# Reading the interface of a minibinder against a DNA methyltransferase domain

The target was a Microbacteriaceae protein containing the DNA-binding domain of a methylated-DNA-[protein]-cysteine S-methyltransferase.

Target sequence: MTDRADATTPDPGAVVDPDDWFSAVIGVVESIPQGRVMTYGGVAAALGSRASRGVGKVMAHAGGELPWWRVVRASGHAAVGHEQRALEMYRVEGTPLKWSRAGAWRVDLDAAEWHG

The binder was a helical minibinder of 80 residues, starting as: MSLDEQKQEVWWALEEAVSILKELSKKKLSEKNRETVRFIRRKVPALEEAVDEAESSEELENLYMLAEEAVKILEKIIAQ

Computed backbone of the complex, before any changes:
């Protein structure tokens, strides 16, 4: 039965089977190569969705079992509260960073963003 | 919900706005819609910074409402 396109599908990203969504997000995130990143919106877009909040919830639920530092905000900033640990991983993996003159940093998305 | 968790929710909503903004950069827009999109695009970094600086649940609730309104406006534009 092909009921996946039911009446609760106002756009492609709004109506995904939650079990399929969770597994799909994990699959995309686990595919991100060392030294590369995606934004939360980029992970959603890879699944035909705009649901960045949904990606964020999967990341929060899955915890440290994913390469969580490889998913960043659209600004290039790492997950709040985990910046120092993420920085350690970026240095290990060779992830390109941008540094401000004041020493703040973010991932250099032009160089590091992976699109699948 | 902790303040960090609230901040994450606002930033994720802002990510949805950014995703729509990226799609809209590839489309022809009316002059009115183009001005609206430009305004929202400029406001997103300021909202992200305000989330960083927020120290109360009330501030974050207000920021979430602004982020959600931006998403709603952009969704209407992209649906045209």

The site on the target combined helical residues (Y40, G41, S52, R53, G54 and G56) with loop residues (R50, A51, R73, A74, A79, V80 and G81), placing positive charges beside small nonpolar patches. The binder met it mainly through helix 1, with support from helix 3. All structures and outcomes here were computed, and none was measured. Each step made one edit to the best design so far.

## Step 1: E16Y

Binder E16, in helix 1, lay against target A51, S52 and R53, hydrogen-bonded to the backbone of the last two, and formed a salt bridge with R53. Tyrosine here was predicted to leave the binder holding less tightly. The variant could not be placed reliably, but losing the carboxylate was a plausible cause.

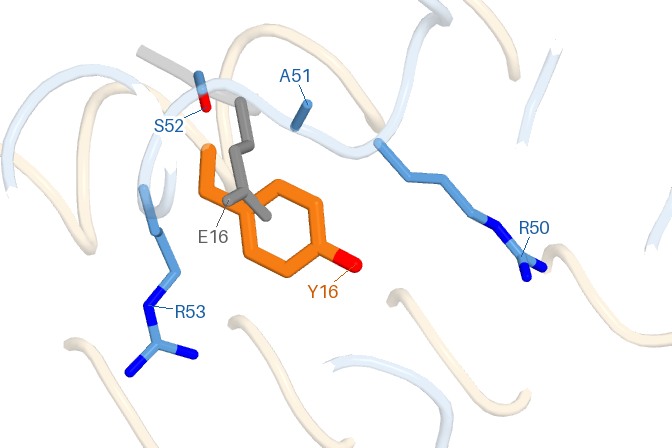
E16Y, with the old side chain in gray, the new one in orange, and target R50, A51, S52 and R53 in blue. Each close-up shows one of several predicted models, with close polar atoms joined by dashes; the description keeps to bonds found in a majority of the models.

## Step 2: E16Q

Glutamine kept the shape of the glutamate facing target S52 and R53 but removed its charge. The variant was modelled as a worse binder than the starting design. Its position on the target was uncertain, though the result suggested that shape alone was not enough.

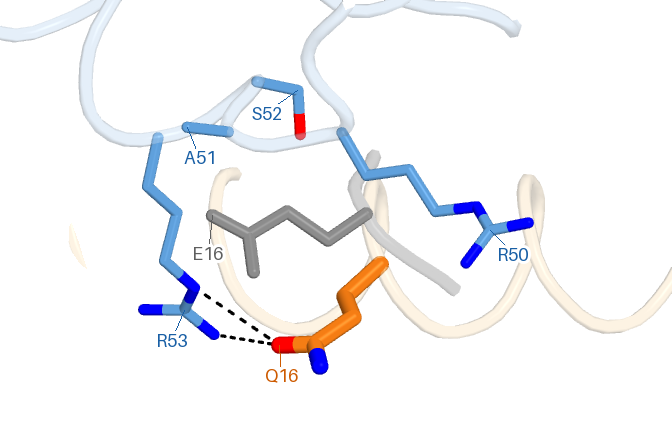
E16Q beside target R50, A51, S52 and R53.

## Step 3: W12Q

Binder W12, in helix 1, rested against target Y40, R53 and G56. With glutamine there, the predicted hold was looser than that of the starting design. No dependable arrangement emerged; a polar amide may have been a poor substitute for nonpolar packing.

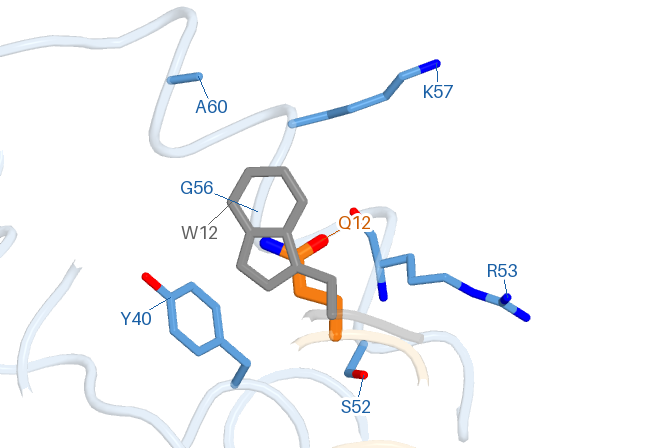
W12Q near target Y40, R53 and G56.

## Step 4: D4P

Binder D4, near the beginning of helix 1, only grazed target V80. Proline there was expected to weaken binding, so the starting design again stayed. The new contacts were uncertain, but proline restricts the backbone and might have disturbed the start of the helix.

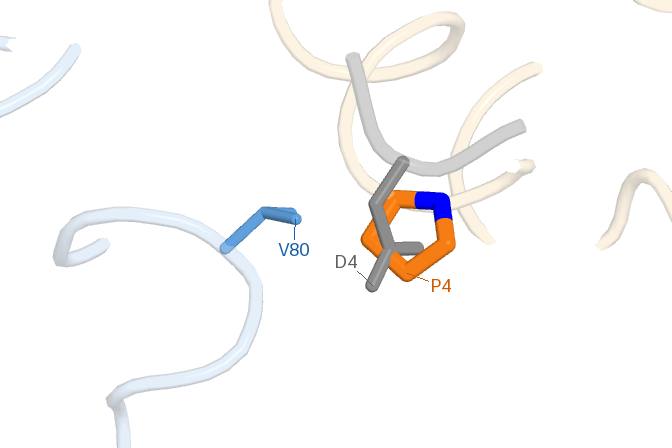
D4P next to target V80.

## Step 5: W11F

Binder W11, in helix 1, leaned on target R73 and V80 and was changed to phenylalanine. The predicted outcome was a large gain of affinity, and W11F was carried forward.

F11 kept both partners. Elsewhere, binder I78 gained contact with target R50, while binder E15 lost its packing against target Y40. The smaller ring may have let the whole binder settle more comfortably.

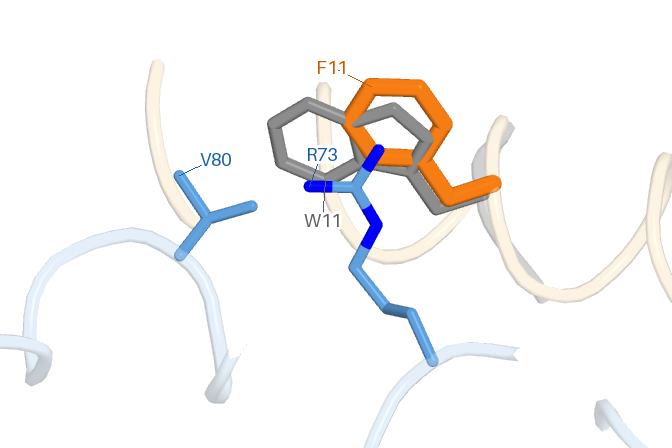
W11F with target R73 and V80.

## Step 6: E15D

Binder E15, in helix 1, touched target R73 and A74 and hydrogen-bonded to the A74 backbone. Shortening it to aspartate was predicted to tighten binding, and E15D joined W11F in the best design so far.

D15 made the same contacts, and binder V18 now reached target A74. Making the same hydrogen bond with a shorter side chain possibly drew the helix toward this loop.

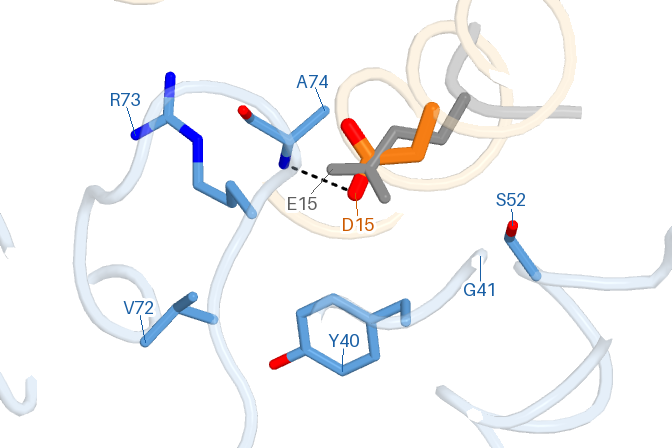
E15D among target Y40, S52, R73 and A74.

## Step 7: W12L

Leucine replaced the binder tryptophan that covered target Y40, R53 and G56. This variant was computed to be a better binder than the best design so far, which became W11F/W12L/E15D.

L12 retained target Y40 and R53 but gave up G56. Binder Q8 gained a hydrogen bond to target Y40 and contact with A79, and binder D4 reached target G81, although binder V18 left target A74. A compact, still nonpolar side chain seemingly let the early part of helix 1 fit more closely.

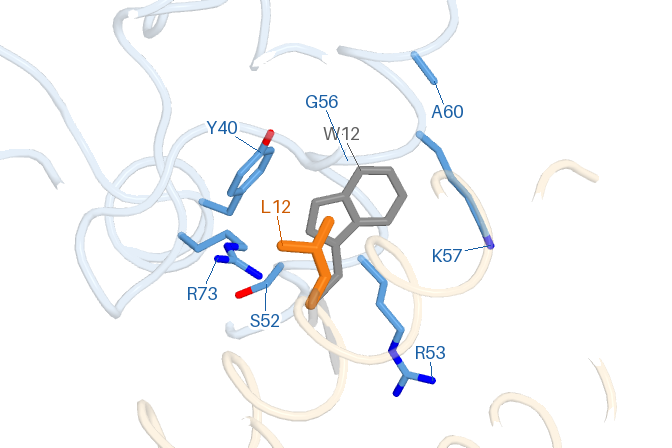
W12L facing target Y40, R53 and G56.

## Step 8: D4V

Binder D4 now lay against target V80 and G81. With valine in its place, the modelled hold was about as firm as before, and the edit was not kept. V4 touched only target V80, suggesting that neither the charge nor the G81 contact mattered much.

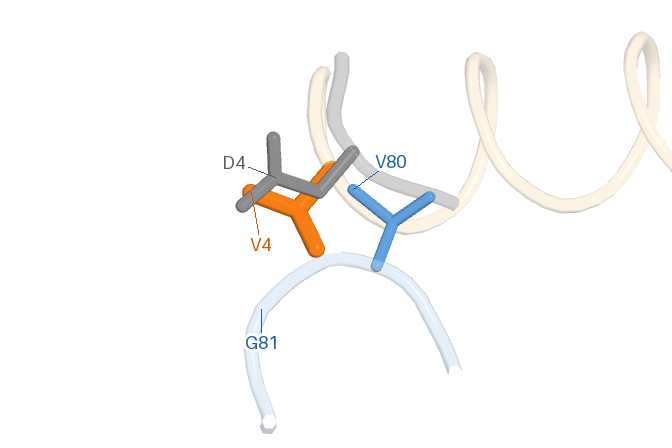
D4V alongside target V80 and G81.

## Step 9: L12F

Binder L12, in contact with target Y40 and R53, became phenylalanine. There was reason to expect much weaker binding, so leucine stayed.

F12 added contact with target G56, binder V18 returned to target A74, and binder D52 formed a salt bridge with target R73. However, binder D4, Q8 and A13 lost their packing against target G81, A79 and R53, respectively. The pattern partly resembled that with tryptophan, hinting that an aromatic ring here seated the helix less favorably.

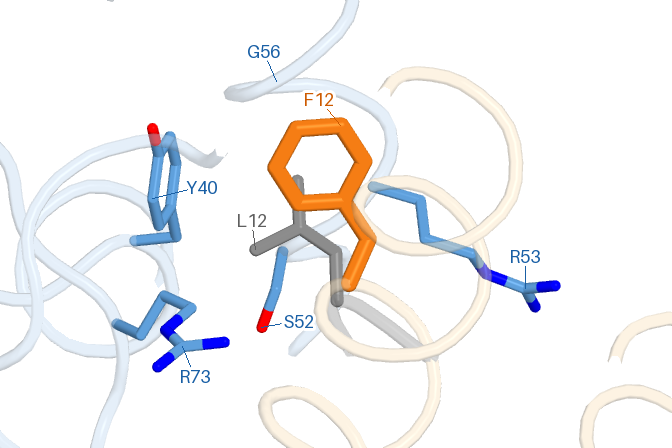
L12F near target Y40, R53, G56 and R73.

## Step 10: K7L

Binder K7, in helix 1, sat against target V80 and was changed to leucine. The prediction was a large loss of affinity, and the edit was dropped. L7 still touched V80, so the contacts did not explain the result.

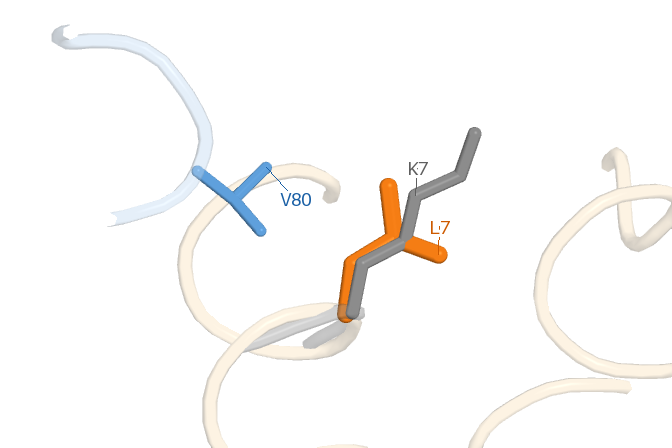
K7L beside target V80.

## Step 11: E16G

Glycine removed the side chain with which binder E16 engaged target A51, S52 and R53. The binder was predicted to hold far less tightly, and E16 stayed.

G16 made no lasting contact with the target, and binder A13 lost touch with target R53. The missing salt bridge and hydrogen bonds were the likely cause, perhaps compounded by glycine's tendency to destabilize helices.

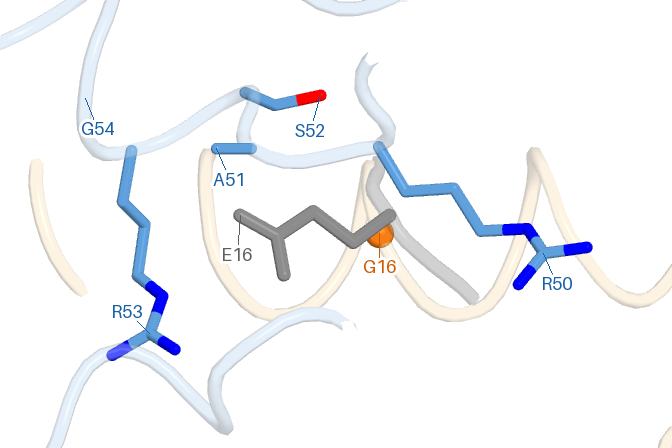
E16G with target A51, S52 and R53.

## Step 12: D15I

Binder D15 touched target A74 and hydrogen-bonded to its backbone. The isoleucine variant was modelled as a far worse binder than the best design so far and was set aside. Its placement was unresolved, but a hydrocarbon side chain cannot form that hydrogen bond, which probably contributed.

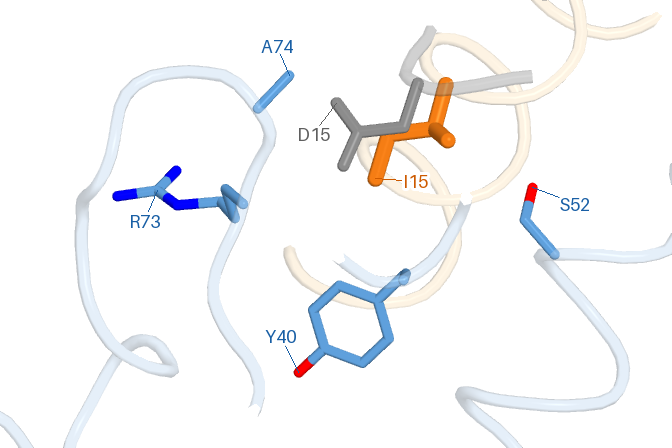
D15I near target Y40, S52, R73 and A74.

## Step 13: E16R

Arginine reversed the charge of binder E16, a salt-bridge partner of target R53. Judged against the best design so far, the predicted hold was far looser, and the edit was discarded.

R16 put a positive charge close to target R53. Binder L12 and A13 both lost contact with that arginine, and binder I20 lost target R50. Repulsion was a likely factor, and every replacement tried at position 16 pointed to a need for the acid.

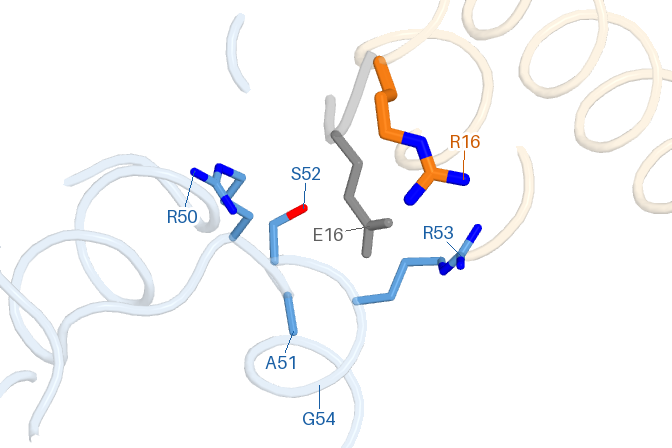
E16R facing target R50, S52 and R53.

## Step 14: D15K

Lysine replaced the binder aspartate that hydrogen-bonded to the backbone of target A74. Binding was expected to become much weaker, so D15 remained. No trustworthy pose was obtained. Like isoleucine, lysine cannot accept a hydrogen bond as aspartate does, and its charge may also have been unwelcome near target R73.

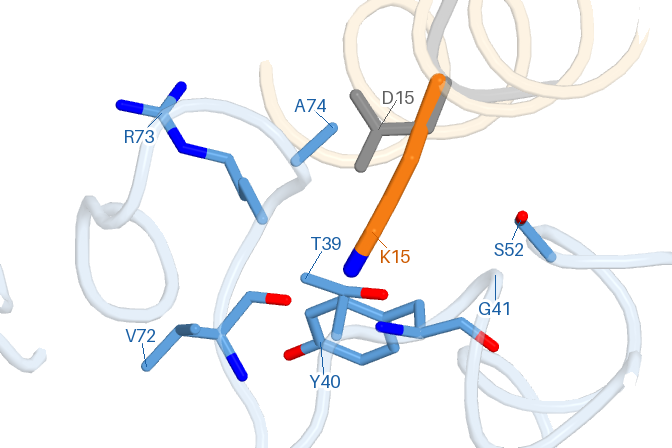
D15K laid onto the earlier design's pose, with target Y40, R73 and A74.

## Step 15: S19E

Binder S19, in helix 1, just brushed target G41 and was changed to glutamate. Predicted affinity was essentially unchanged, and serine was retained. E19 made fuller contact with G41, but this apparently added little.

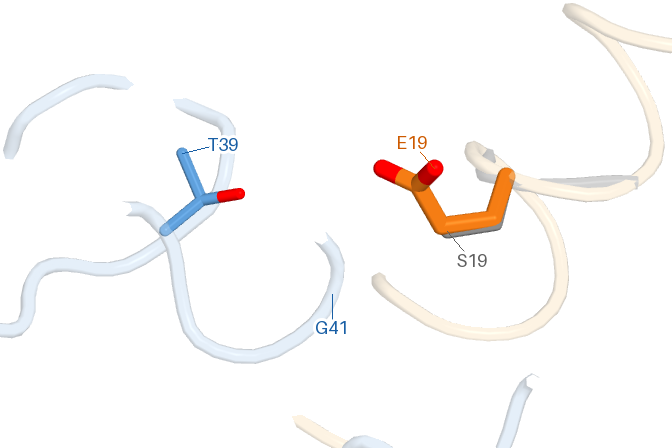
S19E beside target T39 and G41.

## Step 16: K7V

Valine took the place of binder K7 against target V80. It was predicted to leave the binder holding much less tightly, so lysine stayed. V7 also touched V80, and again the contacts offered no explanation. Both leucine and valine lack lysine's reach and charge, either of which might have mattered.

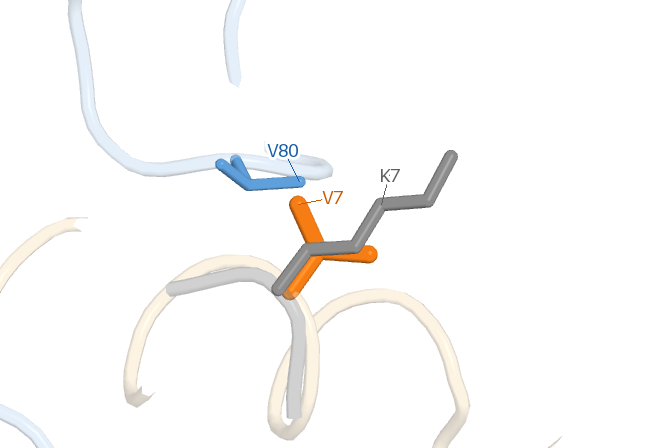
K7V next to target V80.

## The final design: W11F/W12L/E15D

The best design overall carried W11F/W12L/E15D. It was predicted to bind far better than the start, with a confidently modelled interface.

Final sequence: MSLDEQKQEVFLALDEAVSILKELSKKKLSEKNRETVRFIRRKVPALEEAVDEAESSEELENLYMLAEEAVKILEKIIAQ

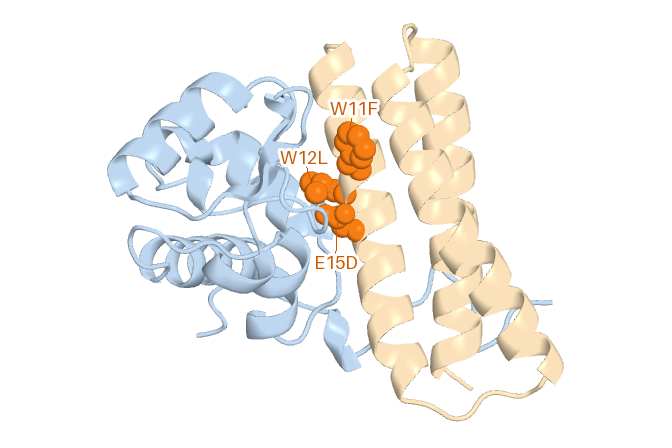
The final complex, with the target in pale blue, the binder in pale orange, and the side chains of W11F/W12L/E15D as orange spheres.

## What this target wants from a binder

The predictions favored two acidic anchors on binder helix 1: glutamate at 16, for target R53 and the backbone of S52 and R53, and the shorter aspartate at 15, for the backbone of target A74. Beside them they favored nonpolar side chains smaller than tryptophan: phenylalanine at 11 against target R73 and V80, and leucine at 12 against target Y40 and R53. Lysine was preferred at 7, beside target V80.

Other contacts supported the final model but were never tested by an edit. Binder Q8 hydrogen-bonded to target Y40 and the V80 backbone, binder A13, Y64 and E68 met target R53, and binder I20, E23 and I78 met target R50.

The predictions tolerated valine at binder position 4 and glutamate at 19. They argued against proline at 4, leucine or valine at 7, aromatic rings or glutamine at 12, and removing or reversing the negative charge at 15 or 16.